User: The target is an ArsR family transcriptional regulator from Serratia: MNENEIFKALADPTRRAIFEKLAIGSMNASALREGMQISQSAMSQHLAVLRHAGLVCEERQGRFVNYEVDPQGLALLARWLDKYRAFWPAQIDKLNILLKDMDQ

The starting design is an antibody Fv: VH: QVQLQQSGPRLVRPSQTLSLTCAISGDSVSSIDALWSWIRQSPSRGLEWLGRTYYLGQWKNDYAVSVKSRITVNPDTSRNQFTLQLNSVTPEDTALYYCARTGVDWDSGRIIPFAYWGQGTLVTVSS VL: QSALTQPASVSGSPGQSITISCTGTSSDVGYEDSVNWYQQHPDKAPKVLLYEVSFRPSGVSSRFSGSKSGNTASLTISGLQAEDQADYHCSSRASRRTWVFGGGTKLTVL

How does it sit on the target?

Expert: With each chain numbered sequentially, the heavy-chain loops cover the target's helix from Pro71 to Arg79 and reach its N-terminus. The light chain supplies salt bridges, pairing its Glu32, Arg93 and Arg97 with target Arg51, Asp70 and Glu68, respectively. All structures and binding effects here are model predictions, and experiments might show otherwise.

User: Is light-chain R93K favourable or unfavourable for binding?

Expert: Unfavourable, as predicted. Light-chain Arg93, in CDR-L3, forms a salt bridge with target Asp70. Lysine keeps the charge, so arginine's reach or its broad guanidinium group may matter, but the mutant cannot be placed reliably enough to tell.

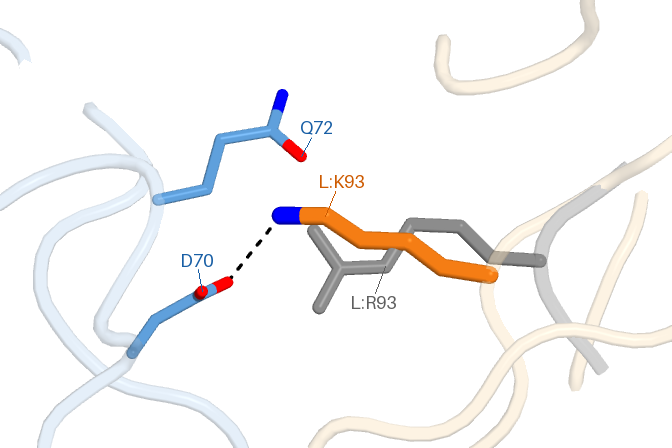
Light-chain R93K near target Asp70 and Gln72, with the old side chain gray, the new one orange and target residues blue. Throughout, dashed lines are the polar contacts of just the one model drawn; only those that persist from model to model count as bonds in the text.

User: Does the light-chain R97T mutant gain or lose affinity?

Expert: It is predicted to lose affinity. Light-chain Arg97 lies against target Cys57, pairs with target Glu68 and hydrogen-bonds to the backbone of target Val69. The mutant's pose is uncertain, but a short, uncharged threonine probably cannot fill those roles.

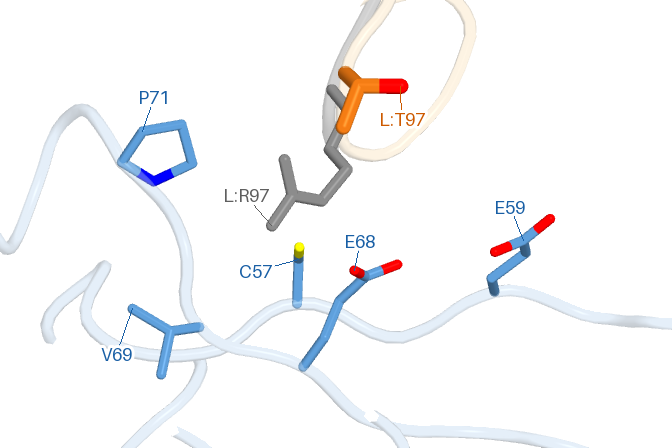
Light-chain R97T with target Cys57, Glu68 and Val69.

User: Is light-chain S95T a stronger or weaker binder than the incumbent?

Expert: Neither; it is expected to bind equivalently. The CDR-L3 serine only grazes target Glu59, and threonine makes no lasting contact, so the extra methyl group seems to have nothing to rest on. The starting design remains the incumbent.

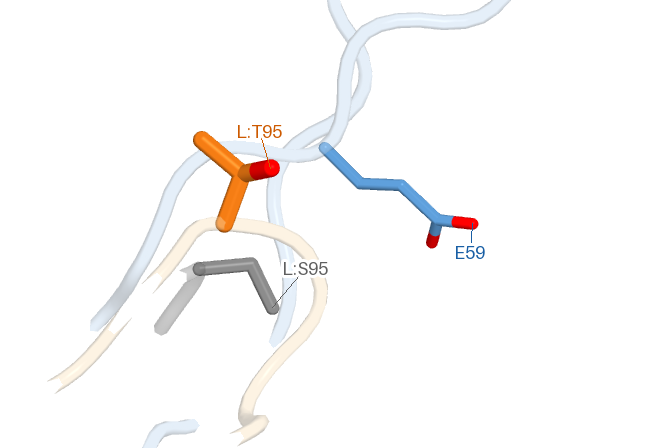
Light-chain S95T beside target Glu59.

User: What is the effect of heavy-chain D33K on binding?

Expert: Negative, in the model. This CDR-H1 aspartate rests against target Ala75 and Arg79. No dependable pose emerges for the mutant, though placing a positive lysine beside the target's arginine is a plausible cause.

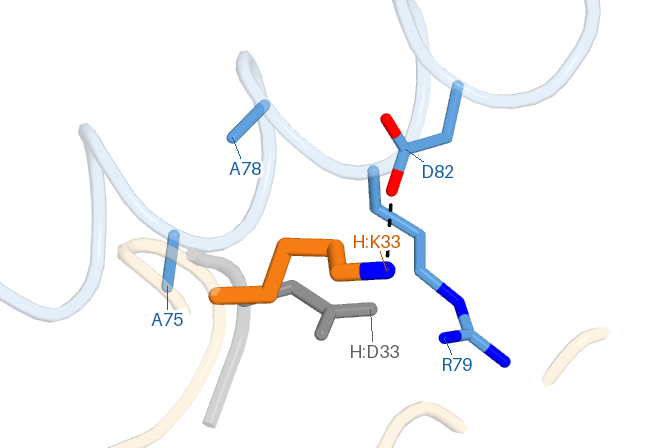
Heavy-chain D33K with target Ala75, Ala78, Arg79 and Asp82.

User: Characterise the effect of heavy-chain D105I.

Expert: Neutral: predicted binding is unaltered. Neither aspartate nor isoleucine at this CDR-H3 position keeps in touch with the target, which may be why swapping a charge for a hydrophobic group matters so little.

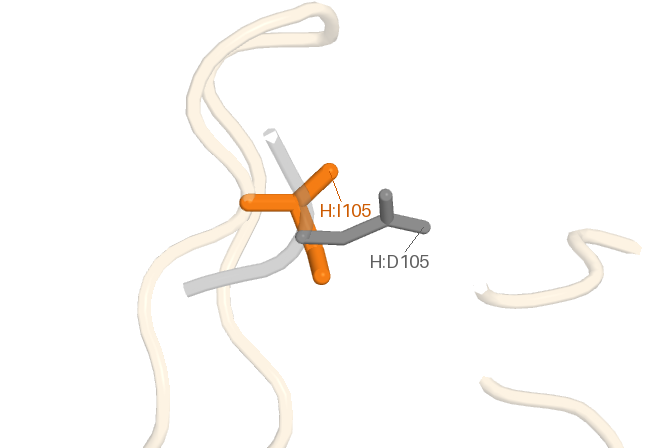
Heavy-chain D105I, with no target residue near enough to show.

User: Is light-chain R96N favourable or unfavourable?

Expert: Neither; the prediction looks neutral. The CDR-L3 arginine leans on target Cys57 and Glu58, while asparagine merely brushes the latter. That packing apparently adds little on balance, and the incumbent stays.

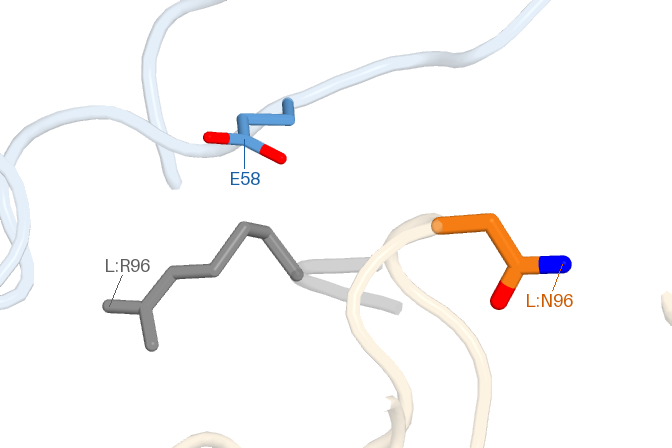
Light-chain R96N near target Glu58, with the old binder overlaid on the new pose.

User: Does heavy-chain L35F gain or lose affinity?

Expert: It gains a great deal of predicted affinity and becomes the incumbent. Leucine in this CDR-H1 position contacts target Pro71 and Gln72; phenylalanine keeps both and extends to target Ala75. The larger, flat ring probably covers this face of the helix more fully.

Other contacts appear too. Heavy-chain Arg52 hydrogen-bonds to target Gln72, heavy-chain Ile32 meets target Arg79, and light-chain Tyr31 settles against target Arg51, suggesting a better fit across the interface.

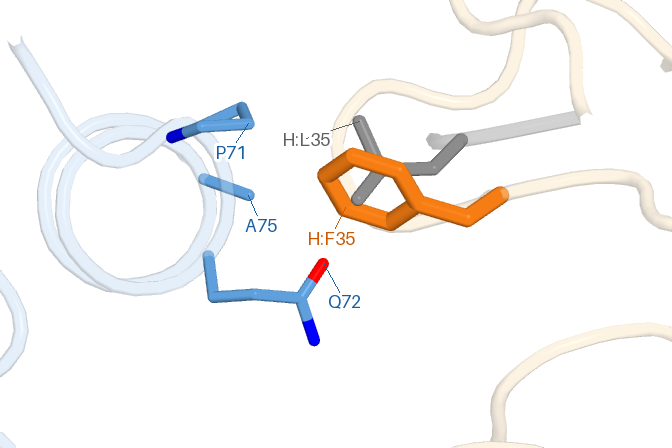
Heavy-chain L35F with target Pro71, Gln72 and Ala75.

User: Is heavy-chain W106E stronger or weaker than this incumbent?

Expert: A stronger binder by prediction, so it is carried forward alongside heavy-chain L35F. Neither tryptophan nor glutamate at this CDR-H3 position holds a stable target contact in this comparison, so direct contacts do not explain the gain. Longer-range attraction to a positive patch on the target is one possibility.

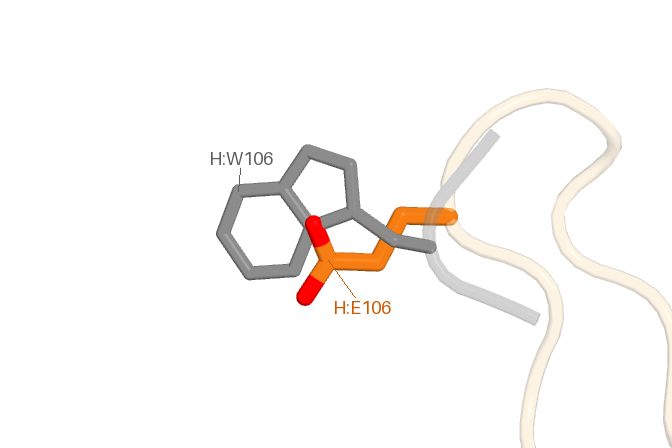
Heavy-chain W106E, with no target residue within drawing distance.

User: What does heavy-chain F35L do to binding?

Expert: Negative, and the computed loss is large. Going back to leucine leaves only the contact with target Gln72, giving up target Pro71 and Ala75. Heavy-chain Arg52 also loses its hydrogen bond to target Gln72. Heavy-chain Leu56 picks up target Leu74, which evidently does not compensate.

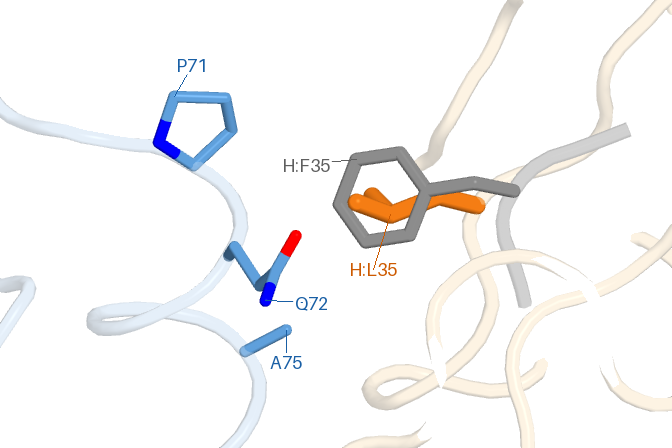
Heavy-chain F35L with target Pro71, Gln72 and Ala75.

User: How would you characterise heavy-chain F35W?

Expert: Unfavourable: modelled binding suffers badly. Tryptophan still touches target Pro71 and Gln72, but both it and heavy-chain Leu56 miss target Ala75. Target Gln72 trades its hydrogen bond with heavy-chain Arg52 for one with light-chain Arg93. The site seems to select for shape, with leucine too small and tryptophan too bulky, so phenylalanine stays.

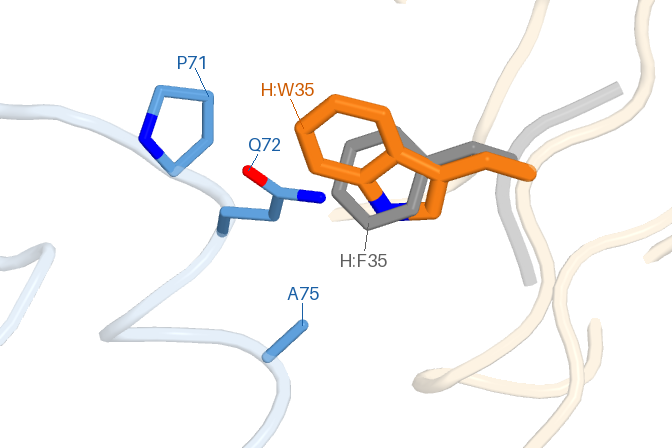
Heavy-chain F35W with target Pro71, Gln72 and Ala75.

User: Is heavy-chain I32E favourable or unfavourable?

Expert: It is predicted to be unfavourable. The CDR-H1 isoleucine sits against target Ala78 and Arg79. Glutamate gives up that packing and brings a negative charge close to target Asp82, and either could hurt. Heavy-chain Leu56 also shifts from target Ala75 to Leu74.

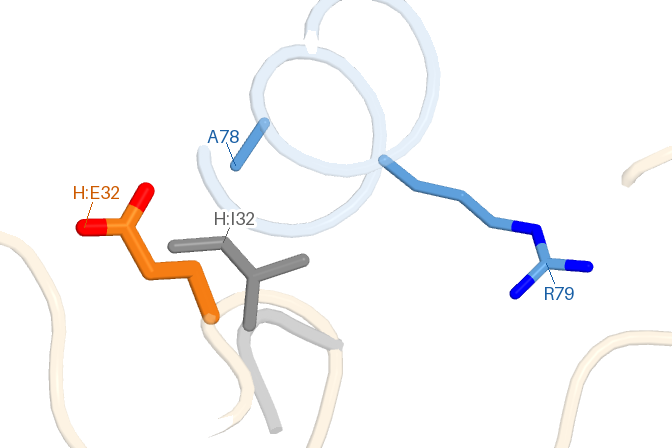
Heavy-chain I32E beside target Ala78 and Arg79.

User: Does light-chain R96Y gain or lose affinity?

Expert: Neither; computed affinity is about the same. Where arginine contacts target Cys57 and Glu58, tyrosine spreads over target Cys57, Glu59 and Glu68, hydrogen-bonding to the last. Light-chain Tyr31 also gains a hydrogen bond to the backbone of target Glu58. The cost of shielding acidic groups from water may offset these contacts, and the mutation is not kept.

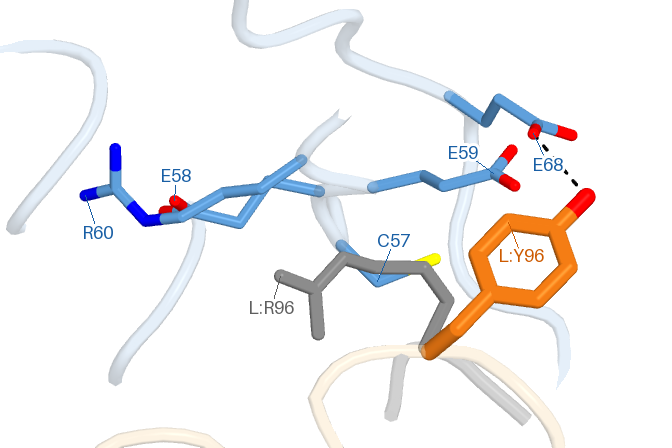
Light-chain R96Y with target Cys57, Glu58, Glu59 and Glu68.

User: Which describes heavy-chain S108T, stronger than the incumbent or weaker?

Expert: Neither; the two are modelled as equivalent, and the incumbent stands. The CDR-H3 serine skims target Asn2, whereas threonine hydrogen-bonds to it through its own backbone. Light-chain Ser95 also forms a backbone-to-backbone hydrogen bond with target Glu58. These bonds may simply replace ones made with water.

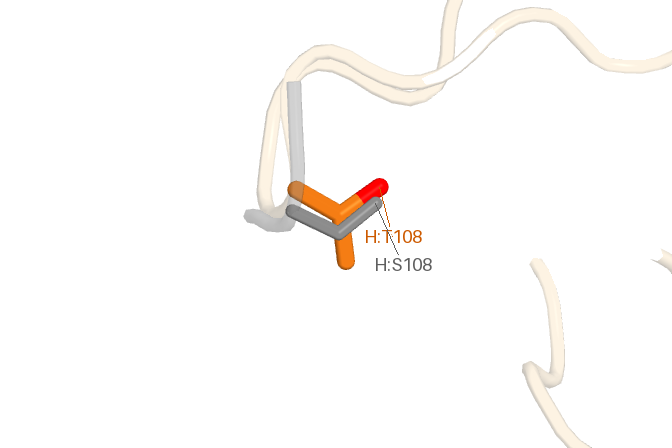
Heavy-chain S108T, shown without target residues.

User: What is the effect of light-chain R96G?

Expert: Positive, according to the prediction, and this mutant becomes the incumbent. Arginine's packing against target Cys57 and Glu58 gives way to a hydrogen bond between the glycine backbone and that of target Glu58. Light-chain Tyr31 bonds to the same target residue's backbone, though it does so in the neutral tyrosine mutant as well.

Since asparagine and tyrosine both remove the charge without benefit, the likelier explanation is that glycine's small size and flexibility let CDR-L3 lie comfortably against the target's strand.

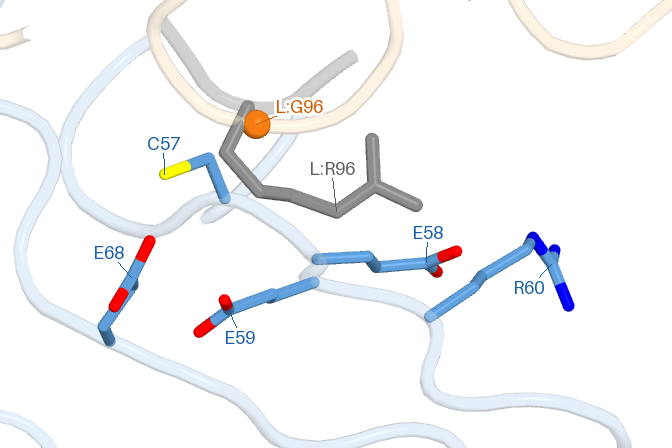
Light-chain R96G with target Cys57, Glu58, Glu59 and Glu68.

User: Characterise the effect of light-chain R93E.

Expert: Unfavourable: binding is expected to suffer. The salt bridge to target Asp70 is replaced by two negative charges close together, which probably repel. The glutamate does hydrogen-bond to target Gln72, but that residue loses its packing with heavy-chain Phe35 and its hydrogen bond with heavy-chain Arg52.

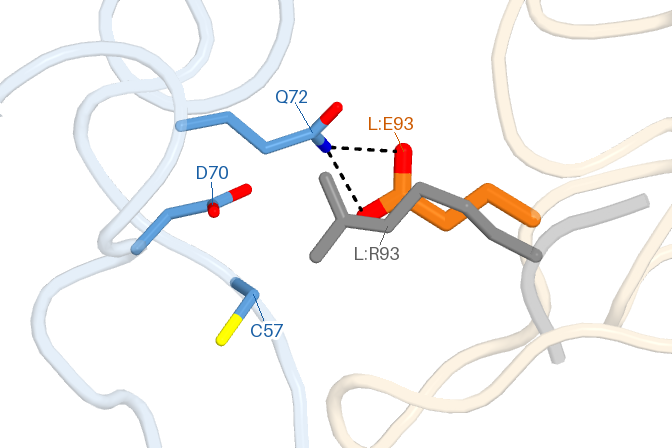
Light-chain R93E with target Cys57, Asp70 and Gln72.

User: Which design is best overall?

Expert: The one carrying heavy-chain L35F/W106E and light-chain R96G, predicted to bind far better than the start: VH: QVQLQQSGPRLVRPSQTLSLTCAISGDSVSSIDAFWSWIRQSPSRGLEWLGRTYYLGQWKNDYAVSVKSRITVNPDTSRNQFTLQLNSVTPEDTALYYCARTGVDEDSGRIIPFAYWGQGTLVTVSS VL: QSALTQPASVSGSPGQSITISCTGTSSDVGYEDSVNWYQQHPDKAPKVLLYEVSFRPSGVSSRFSGSKSGNTASLTISGLQAEDQADYHCSSRASGRTWVFGGGTKLTVL

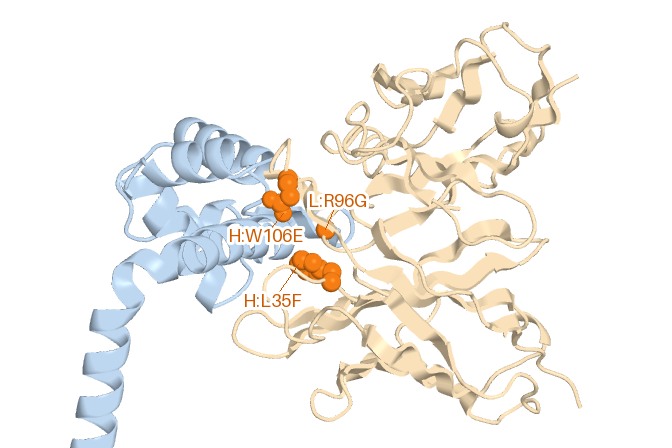
The whole final complex, with the target pale blue, the binder pale orange and the side chains that differ from the start as orange spheres.

User: What does this target want from a binder?

Expert: The predictions favour a close fit over target Pro71, Gln72 and Ala75. Phenylalanine at heavy-chain 35 does this much better than leucine or tryptophan, with heavy-chain Arg52 hydrogen-bonding to target Gln72 alongside. Further along the helix, nonpolar isoleucine at heavy-chain 32 suits target Ala78.

They also favour matched charges. Arginines at light-chain 93 and 97 pair with target Asp70 and Glu68, and even lysine falls short at 93. In the confidently modelled final complex, heavy-chain Asp33 and Glu106 both form salt bridges with target Arg79. That might explain the benefit of heavy-chain W106E, although its bridge is not seen when the mutation is first made. Beside the strand at target Glu58, glycine at light-chain 96 is preferred to the larger residues tried.

The changes to avoid are a positive charge at heavy-chain 33, a negative one at heavy-chain 32 or light-chain 93, and a short, neutral side chain at light-chain 97. Extra contacts alone, as with tyrosine at light-chain 96 or threonine at heavy-chain 108, bring no predicted gain.